# Problems on a nanobody against ribosome-binding factor A

The surface in question is a patch where short helices, strand edges and a loop meet. It is mostly greasy, with acidic residues at its rim. It belongs to ribosome-binding factor A from a Burkholderiaceae bacterium, a protein that helps the small ribosomal subunit mature. The binder is a nanobody, numbered straight along its chain. All structures and outcomes here are computed estimates, and only experiments could confirm them.

Target sequence: MKPATKPGRGLRIADQIQRDLAEMIQREVSVERAGLVTLTGVEVTPDYAHAKVYFTIIGAPVEAAQQILDNKAGYFHSLLFKRLTIHTIPRLTFVHDESVVRGIEIDRLIDQANKDLSG

Starting binder sequence: QVQLQESGGGLVQAGGSLRLSCAASGSTSSINVMGWYRQAPGKEREFVAGIFRGGHTNYADSVKGRFTISRDNDTVYLQMNSLKPEDTAVYYCAAAAPSEDDPYGYDIYWGQGTQVTVSS

Predicted complex (target, then binder):
């Protein structure tokens, strides 16, 4: 009898991909061209054919970082092939994670309300 | 830790100029990059300009040739020329330094923002 809620092999692989890619990006991607890139998560499809790699960026246009990461996706795939012991290495798609800016919008609305009260 | 204080925002006619300043204080020696982001109502934050410790600068395509970022010690400036109504936004100063807890991550510090309004 198998456990009904076993965390899938995909969750373990996603964590490994994220750590390996973070190291690869730090070594292979110029911060002056792409900015300071941080990976925020990886989602792997159940068949392990595809992985979405979420990232944030500081210090450069997101479009530049996106293009540099996309251009290196095949290279990173080949490096992962050498490190991982799975039958299929997922094809990488880099996705910009915009969640960092949500807190600023809320703080702005609070500041507006405070100005009304101080009048 | 790093504190950022912006100044220089305001109301200006299209075609005009403004100069924003951002003063950093605290543990500023570890800062890798400082820069400016902006957020217009109903839109997501977007990168405007950045300056790295070594002097390298980056600009969003929408501001190239009109905006100039510069640094004098721990103060970063944004000279904004030929302003357009679409430049209207809250402008936020940002700084990033290596995270102590994540060898591949960065701590990001934000100012409170300064409003820039460009009337047509």
């Amino acid at each position: 009898m198998k456990p009904a809620t076993k965390p899938g092999r995909g969750l373990r692989i996603a964590d490994q991909i994220q750590r390996d890619l973070a190291e690869m990006i730090q070594r292979e991607v110029s911060v002056e061209r792409a900015g300071l890139v941080t990976l925020t998560g990886v989602e792997v499809t159940p068949d392990y054919a595809h992985a979405k790699v979420y990232f944030t960026i500081i210090g450069a246009p997101v479009e530049a970082a996106q293009q540099i990461l996309d251009n290196k996706a095949g290279y990173f795939h080949s490096l992962l092939f050498k490190r991982l012991t799975i039958h299929t290495i997922p094809r990488l798609t880099f996705v910009h994670d915009e969640s960092v800016v949500r807190g600023i919008e809320i703080d702005r609305l609070i500041d507006q309300a405070n100005k009304d009260l101080s009048g | 830790q790093v504190q950022l204080q912006e100044s220089g925002g305001g109301l200006v006619q299209a075609g005009g100029s403004l100069r924003l300043s951002c003063a950093a204080s605290g543990s500023t020696s570890s800062i890798n990059v400082m820069g400016w982001y902006r957020q217009a109502p109903g839109k997501e934050r977007e990168f405007v300009a950045g300056i790295f410790r070594g002097g390298h600068t980056n600009y969003a395509d929408s501001v190239k040739g009109r905006f100039t970022i510069s640094r004098d010690n721990d103060t970063v400036y944004l000279q904004m020329n030929s302003l357009k109504p679409e430049d209207t936004a809250v402008y936020y100063c940002a700084a990033a330094a290596p995270s102590e807890d994540d060898p591949y991550g960065y701590d990001i510090y934000w100012g409170q923002g300064t409003q820039v309004t460009v009337s047509s």

On the target, the patch includes helix residues A22, E23, Q26, V31 and E32, strand residues L36, T38, I57 and I58, and loop residues G59, A60 and P61. In the starting model, the binder's V33 (CDR1) and F52 (CDR2) cover L36 and its surroundings. From CDR3, Y104 lies on A22, E23 and Q26, Y106 on L36, and I108 on I58. The framework residues Y37 and F47 sit around I58 to P61. Each problem changes the current lead, meaning the best design so far.

1. Relative to the current lead, does N58H/A96Y gain or lose affinity? N58, in CDR2, hydrogen-bonds to the backbone of target G59 and touches A60. A96, at the base of CDR3, rests on I58. The design is predicted to lose affinity, by a wide margin, and the lead stays. The model no longer settles on a trustworthy pose, so no new contacts can be read. A likely factor is size: tyrosine is far bulkier than the alanine it replaces.

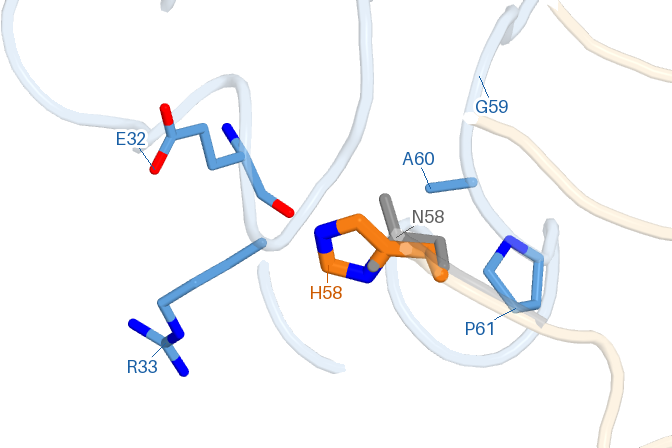
Close-up of N58H laid onto the earlier design's pose, old side chain gray, new one orange, and target residues E32, R33, G59, A60 and P61 blue. Each close-up shows one of several predicted models, with close polar atoms joined by dashes; the text follows the consensus of the predictions, so the two can differ.

2. Predict the consequence of Y106L/I108H for target engagement. Both residues are in CDR3: Y106 packs against target L36, and I108 against I58. Engagement is probably much weaker, and the lead is unchanged. Again the predicted complex has no reliable arrangement. Histidine is more polar than isoleucine and probably suits greasy I58 less well, though the pair cannot show which substitution matters more.

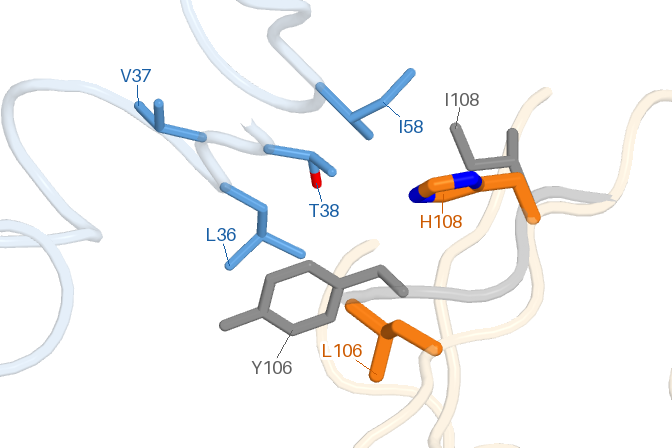
Close-up of Y106L and I108H laid onto the earlier design's pose, with target residues L36, V37, T38 and I58.

3. Does V33F/G105M help or hurt? V33, in CDR1, covers target L36 and I58, while G105, in CDR3, only grazes T38. The substitutions are predicted to help, and this design becomes the lead. F33 now lies on I58 and G59, and M105 gains real contact with T38, although N58 lets go of A60. Both new side chains are larger and nonpolar, which probably buries more of the patch. Their shares cannot be separated.

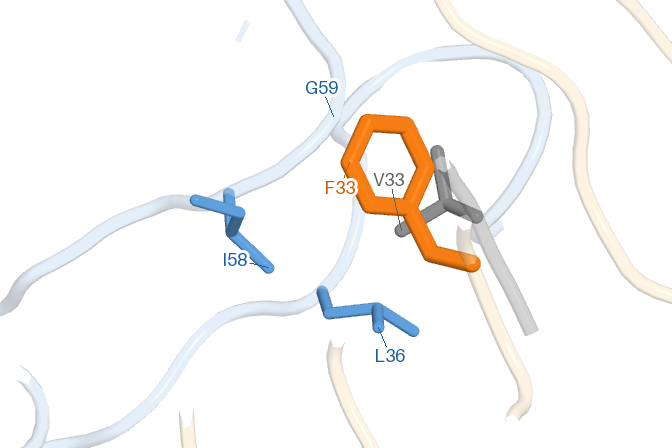
Close-up of V33F, with target residues L36, I58 and G59.

4. Does G54S/Y59F weaken or strengthen the association of the binder with the target? Both positions are in CDR2. G54 has no lasting contact, and Y59 comes only marginally near target P61. The model expects a stronger association, and the design is carried forward. S54 now hydrogen-bonds to E32, while F59 is as marginal as Y59 was. The new polar contact is the likelier reason, but the two were not tested apart.

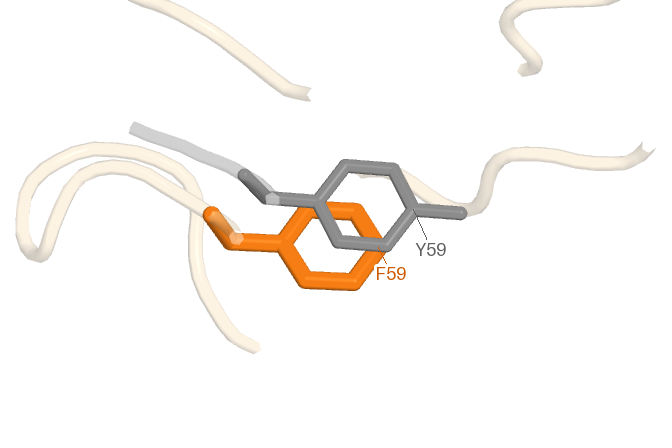
Close-up of Y59F, where no target residue is close enough to be drawn.

5. Suppose F52I/A96I were introduced into the binder. What would happen to its binding? F52, in CDR2, covers target V31, L36 and G59; A96, in CDR3, lightly touches L36 and I58. Binding would be expected to weaken severely, so the lead stands. The interface cannot be placed with confidence. Isoleucine is greasy but lacks phenylalanine's flat ring, and at 96 it is bulkier than alanine; either change could contribute.

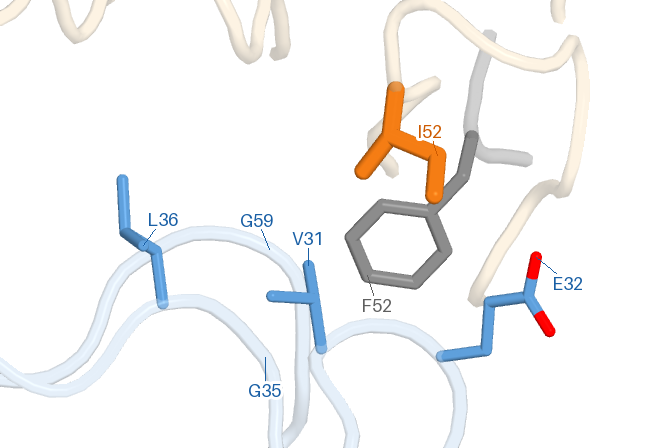
Close-up of F52I, with target residues V31, E32, G35, L36 and G59.

6. Classify the effect of N32M on interface affinity: enhancing, neutral or detrimental? N32 is in CDR1 and has no steady partner on the target. The prediction is enhancing, and M32 enters the lead. It now packs against L36. Around it, N58 recovers its contact with A60, and F52 gives up G59. As the only substitution, it can take the credit: a long nonpolar side chain probably suits greasy L36 better than a polar asparagine.

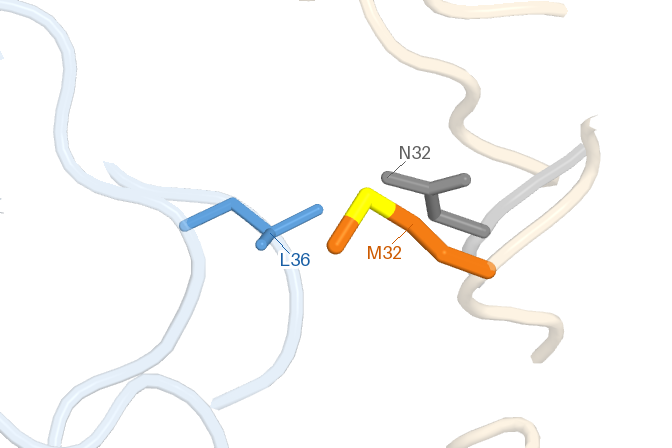
Close-up of N32M, with target residue L36.

7. Would H56K/I108F gain or lose affinity against the current lead? H56, in CDR2, packs on target E32 and hydrogen-bonds to its backbone; I108, in CDR3, packs on I58. A loss is predicted, plain but not drastic, and the lead is kept. K56 still touches E32 without the hydrogen bond, and F108 spreads over I57 and I58. Elsewhere, the binder's R45 comes near the target's R108, and those like charges may cost something. The contacts do not settle the cause.

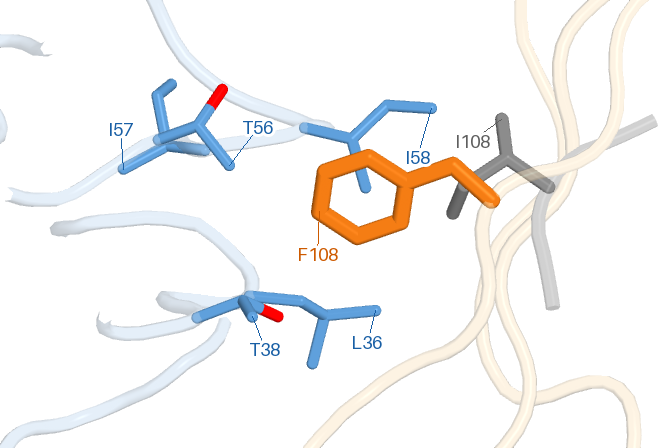
Close-up of I108F, with target residues L36, T38, T56, I57 and I58.

8. What does H56Y/Y104V probably do to target engagement? H56 holds E32 as before, and Y104, in CDR3, lies across target A22, E23 and Q26. Engagement is probably weaker, by a clear step, and the lead remains. Y56 keeps its packing on E32 but not the hydrogen bond. V104 still meets the same three residues, but it is smaller and has no ring, so it probably covers them less fully.

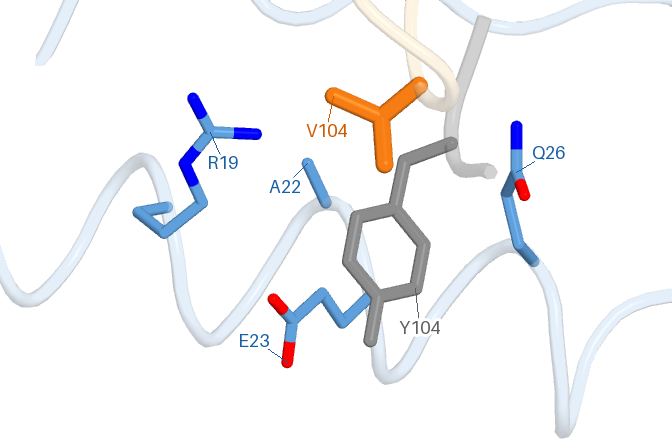
Close-up of Y104V, with target residues R19, A22, E23 and Q26.

9. Does S54G/A96L help or hurt? S54 hydrogen-bonds to target E32, and A96 lightly touches L36 and I58. The pair is predicted to hurt badly, and it is not adopted. G54 loses the bond to E32. L96 packs more fully on L36 and I58, yet the whole pose shifts: M32 and F52 leave L36, and F33 leaves I58. Leucine's extra bulk at 96 is a plausible cause of the shift.

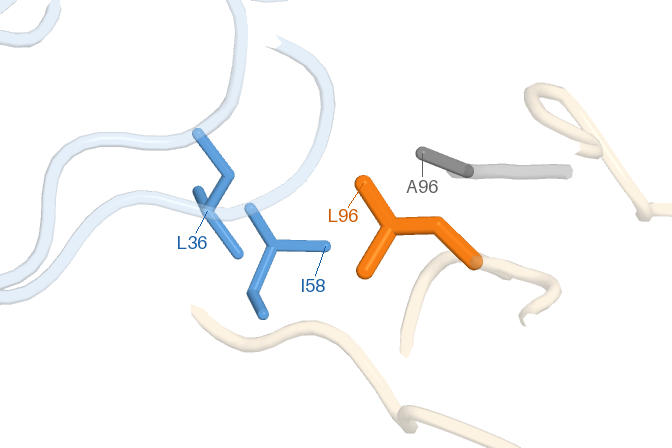
Close-up of A96L, with target residues L36 and I58.

10. Is the association weakened or strengthened by M32I/H56A? M32 packs on target L36, and H56 both packs on E32 and hydrogen-bonds to its backbone. Neither, according to the model: the two designs come out about level, and the lead is retained. I32 still covers L36, while A56 touches E32 without the hydrogen bond. That bond may therefore be worth little, unless another change in the design makes up for its loss.

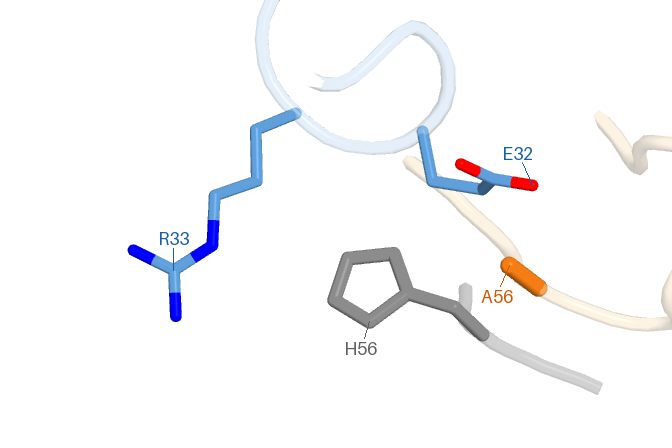
Close-up of H56A, with target residues E32 and R33.

11. Suppose F52Y/S54R were introduced. How would binding respond? F52 covers target V31, E32 and L36, and S54 hydrogen-bonds to E32. Binding would be expected to fall sharply, and the lead holds. Y52 looks well connected, packing on V31, L36 and G59 and hydrogen-bonding to the backbones of V31 and G59. R54, however, finds no steady partner, and N58 loses A60. The missing bond to E32 may contribute, but the contacts do not fully explain so large a drop.

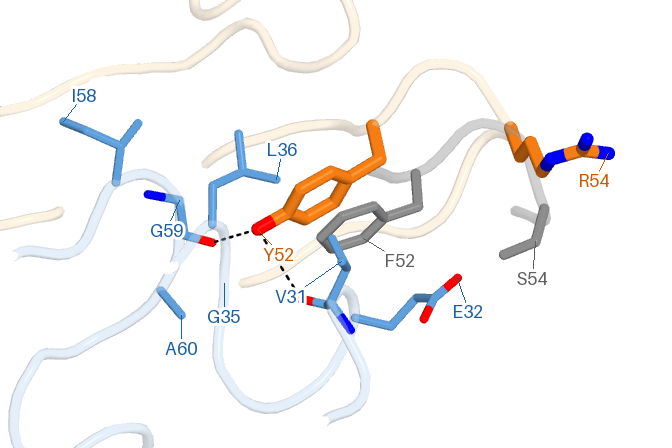
Close-up of F52Y and S54R, with target residues V31, E32, G35, L36, I58, G59 and A60.

12. Classify H56Y/N58R: enhancing, neutral or detrimental? H56 engages target E32, while N58 hydrogen-bonds to the backbones of E32 and G59 and packs on A60. The prediction is strongly detrimental, and nothing is carried forward. Y56 keeps only its packing. R58 reaches A60 and P61 and hydrogen-bonds to the backbone of R33 instead, and the binder moves on the surface. Arginine is much larger than asparagine, which probably disturbs the close fit here.

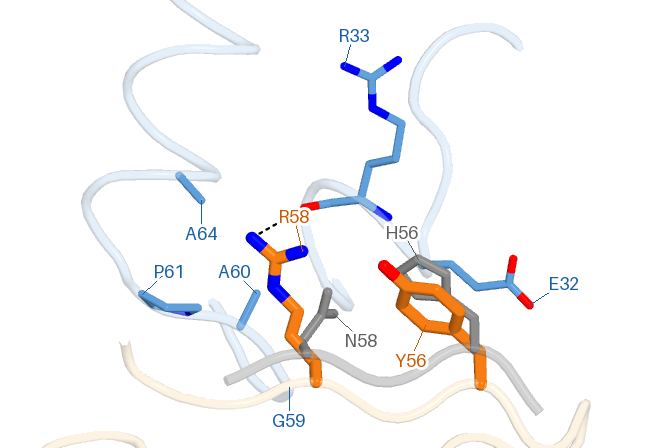
Close-up of N58R and H56Y, with target residues E32, R33, G59, A60, P61 and A64.

13. Does Y106V, on its own, gain or lose affinity? Y106 sits in CDR3 against target L36. It is predicted to lose a great deal, and the lead keeps its tyrosine. V106 still touches L36, but the pose shifts. With no second substitution to share the blame, the fall belongs to this position. Valine is smaller and has no aromatic ring, so it probably cannot fill the space that tyrosine does.

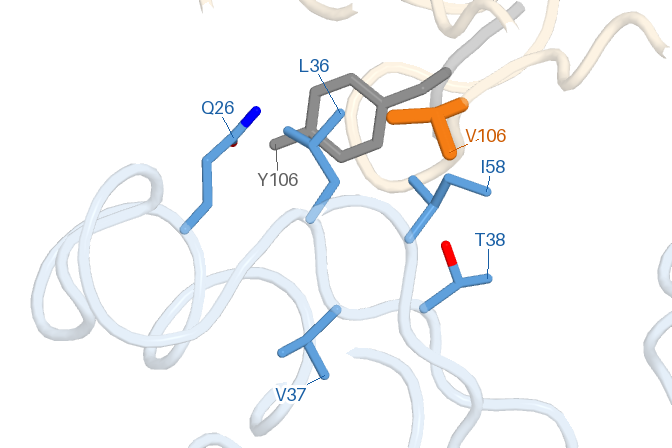
Close-up of Y106V, with target residues Q26, L36, V37, T38 and I58.

14. Predict what F52G/I108P does to target engagement. F52 covers target V31, E32 and L36, and I108 packs on I58. Engagement is probably far weaker, so the lead is untouched. No dependable pose emerges. Glycine has no side chain with which to cover the greasy surface under F52, a likely part of the loss, though proline at 108 may add to it.

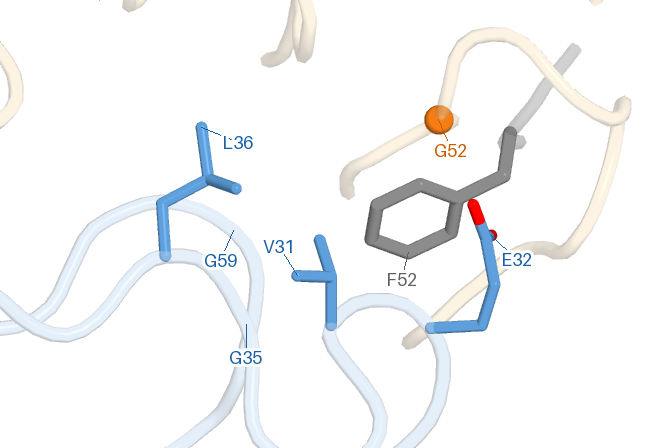
Close-up of F52G, with target residues V31, E32, G35, L36 and G59.

15. Does M32F/Y104Q help or hurt? M32 packs on target L36, and Y104 on A22, E23 and Q26. It is predicted to hurt severely, and the lead stays. F32 still covers L36, but Q104 only skims Q26. F52 also comes off L36, and the hydrogen bond from the backbone of P103 to Q26 disappears. Glutamine has no ring to spread over the helix, which probably matters more than the change at 32.

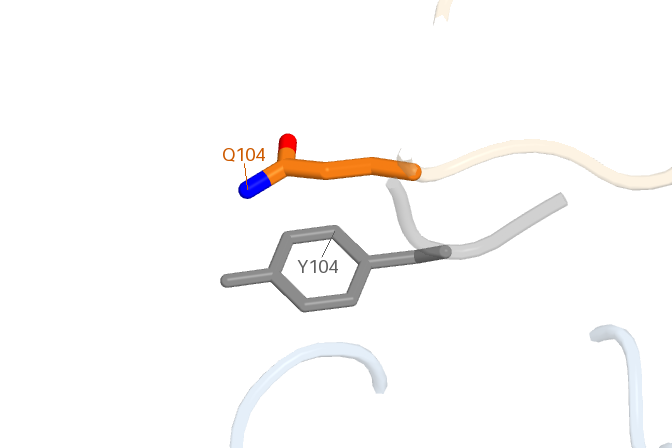
Close-up of Y104Q with the old binder laid onto the new pose, where no target residue is close enough to be drawn.

16. Does Y104H/Y106E weaken or strengthen the association? Y104 covers target A22, E23 and Q26, and Y106 covers L36. The model expects it to weaken greatly, and the lead survives. The complex has no pose worth trusting. Glutamate puts a negative charge where tyrosine met greasy L36, a likely mismatch, but the histidine may share the blame.

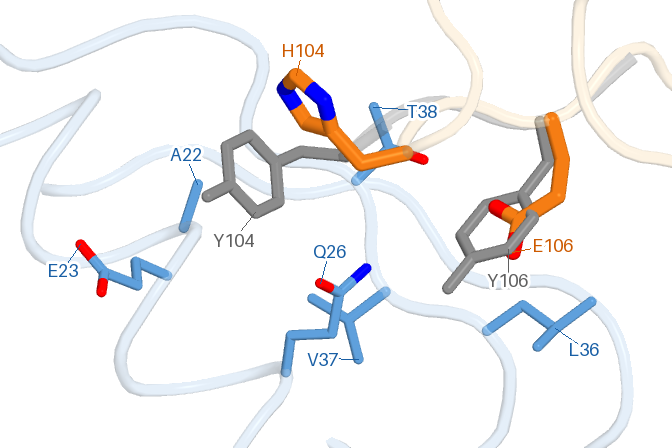
Close-up of Y106E and Y104H laid onto the earlier design's pose, with target residues A22, E23, Q26, L36, V37 and T38.

The overall best is the design that took the lead with N32M. It carries N32M, V33F, G54S, Y59F and G105M, and is predicted to bind far better than the starting binder.

Final binder sequence: QVQLQESGGGLVQAGGSLRLSCAASGSTSSIMFMGWYRQAPGKEREFVAGIFRSGHTNFADSVKGRFTISRDNDTVYLQMNSLKPEDTAVYYCAAAAPSEDDPYMYDIYWGQGTQVTVSS

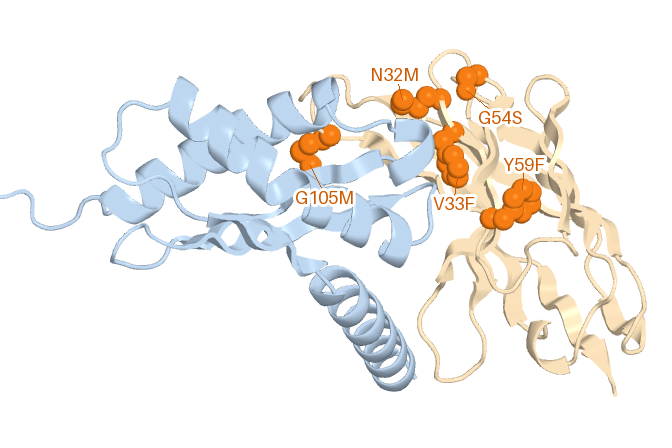
The whole final complex, target pale blue and binder pale orange, with the side chains that differ from the start as orange spheres.

What does this target want from a binder? The predictions favor a broad nonpolar cover over L36 and I58. At 32, methionine clearly beats asparagine. Phenylalanine at 33 and methionine at 105 arrived together in a better design, so each is promising but unproven alone. Position 106 wants tyrosine: valine alone fails in the model, and leucine and glutamate fail in pairs.

Other positions carry more doubt, because their substitutions came in pairs. Phenylalanine at 52, tyrosine at 104 and isoleucine at 108 look worth keeping, since every design that replaced one of them scored lower. Serine at 54 can reach E32, and asparagine at 58 appears to fit its tight spot. Histidine at 56 looks more negotiable, as alanine was tolerated there alongside a change at 32.

What to avoid, on this evidence, is bulk at 96, where tyrosine, isoleucine and leucine all appear in much weaker designs. Shrinking the aromatic residues of CDR3, or placing a charge against L36, is also a poor bet. Finally, more contacts do not guarantee a better design: a side chain can touch more of the target while the binder as a whole fits it less well.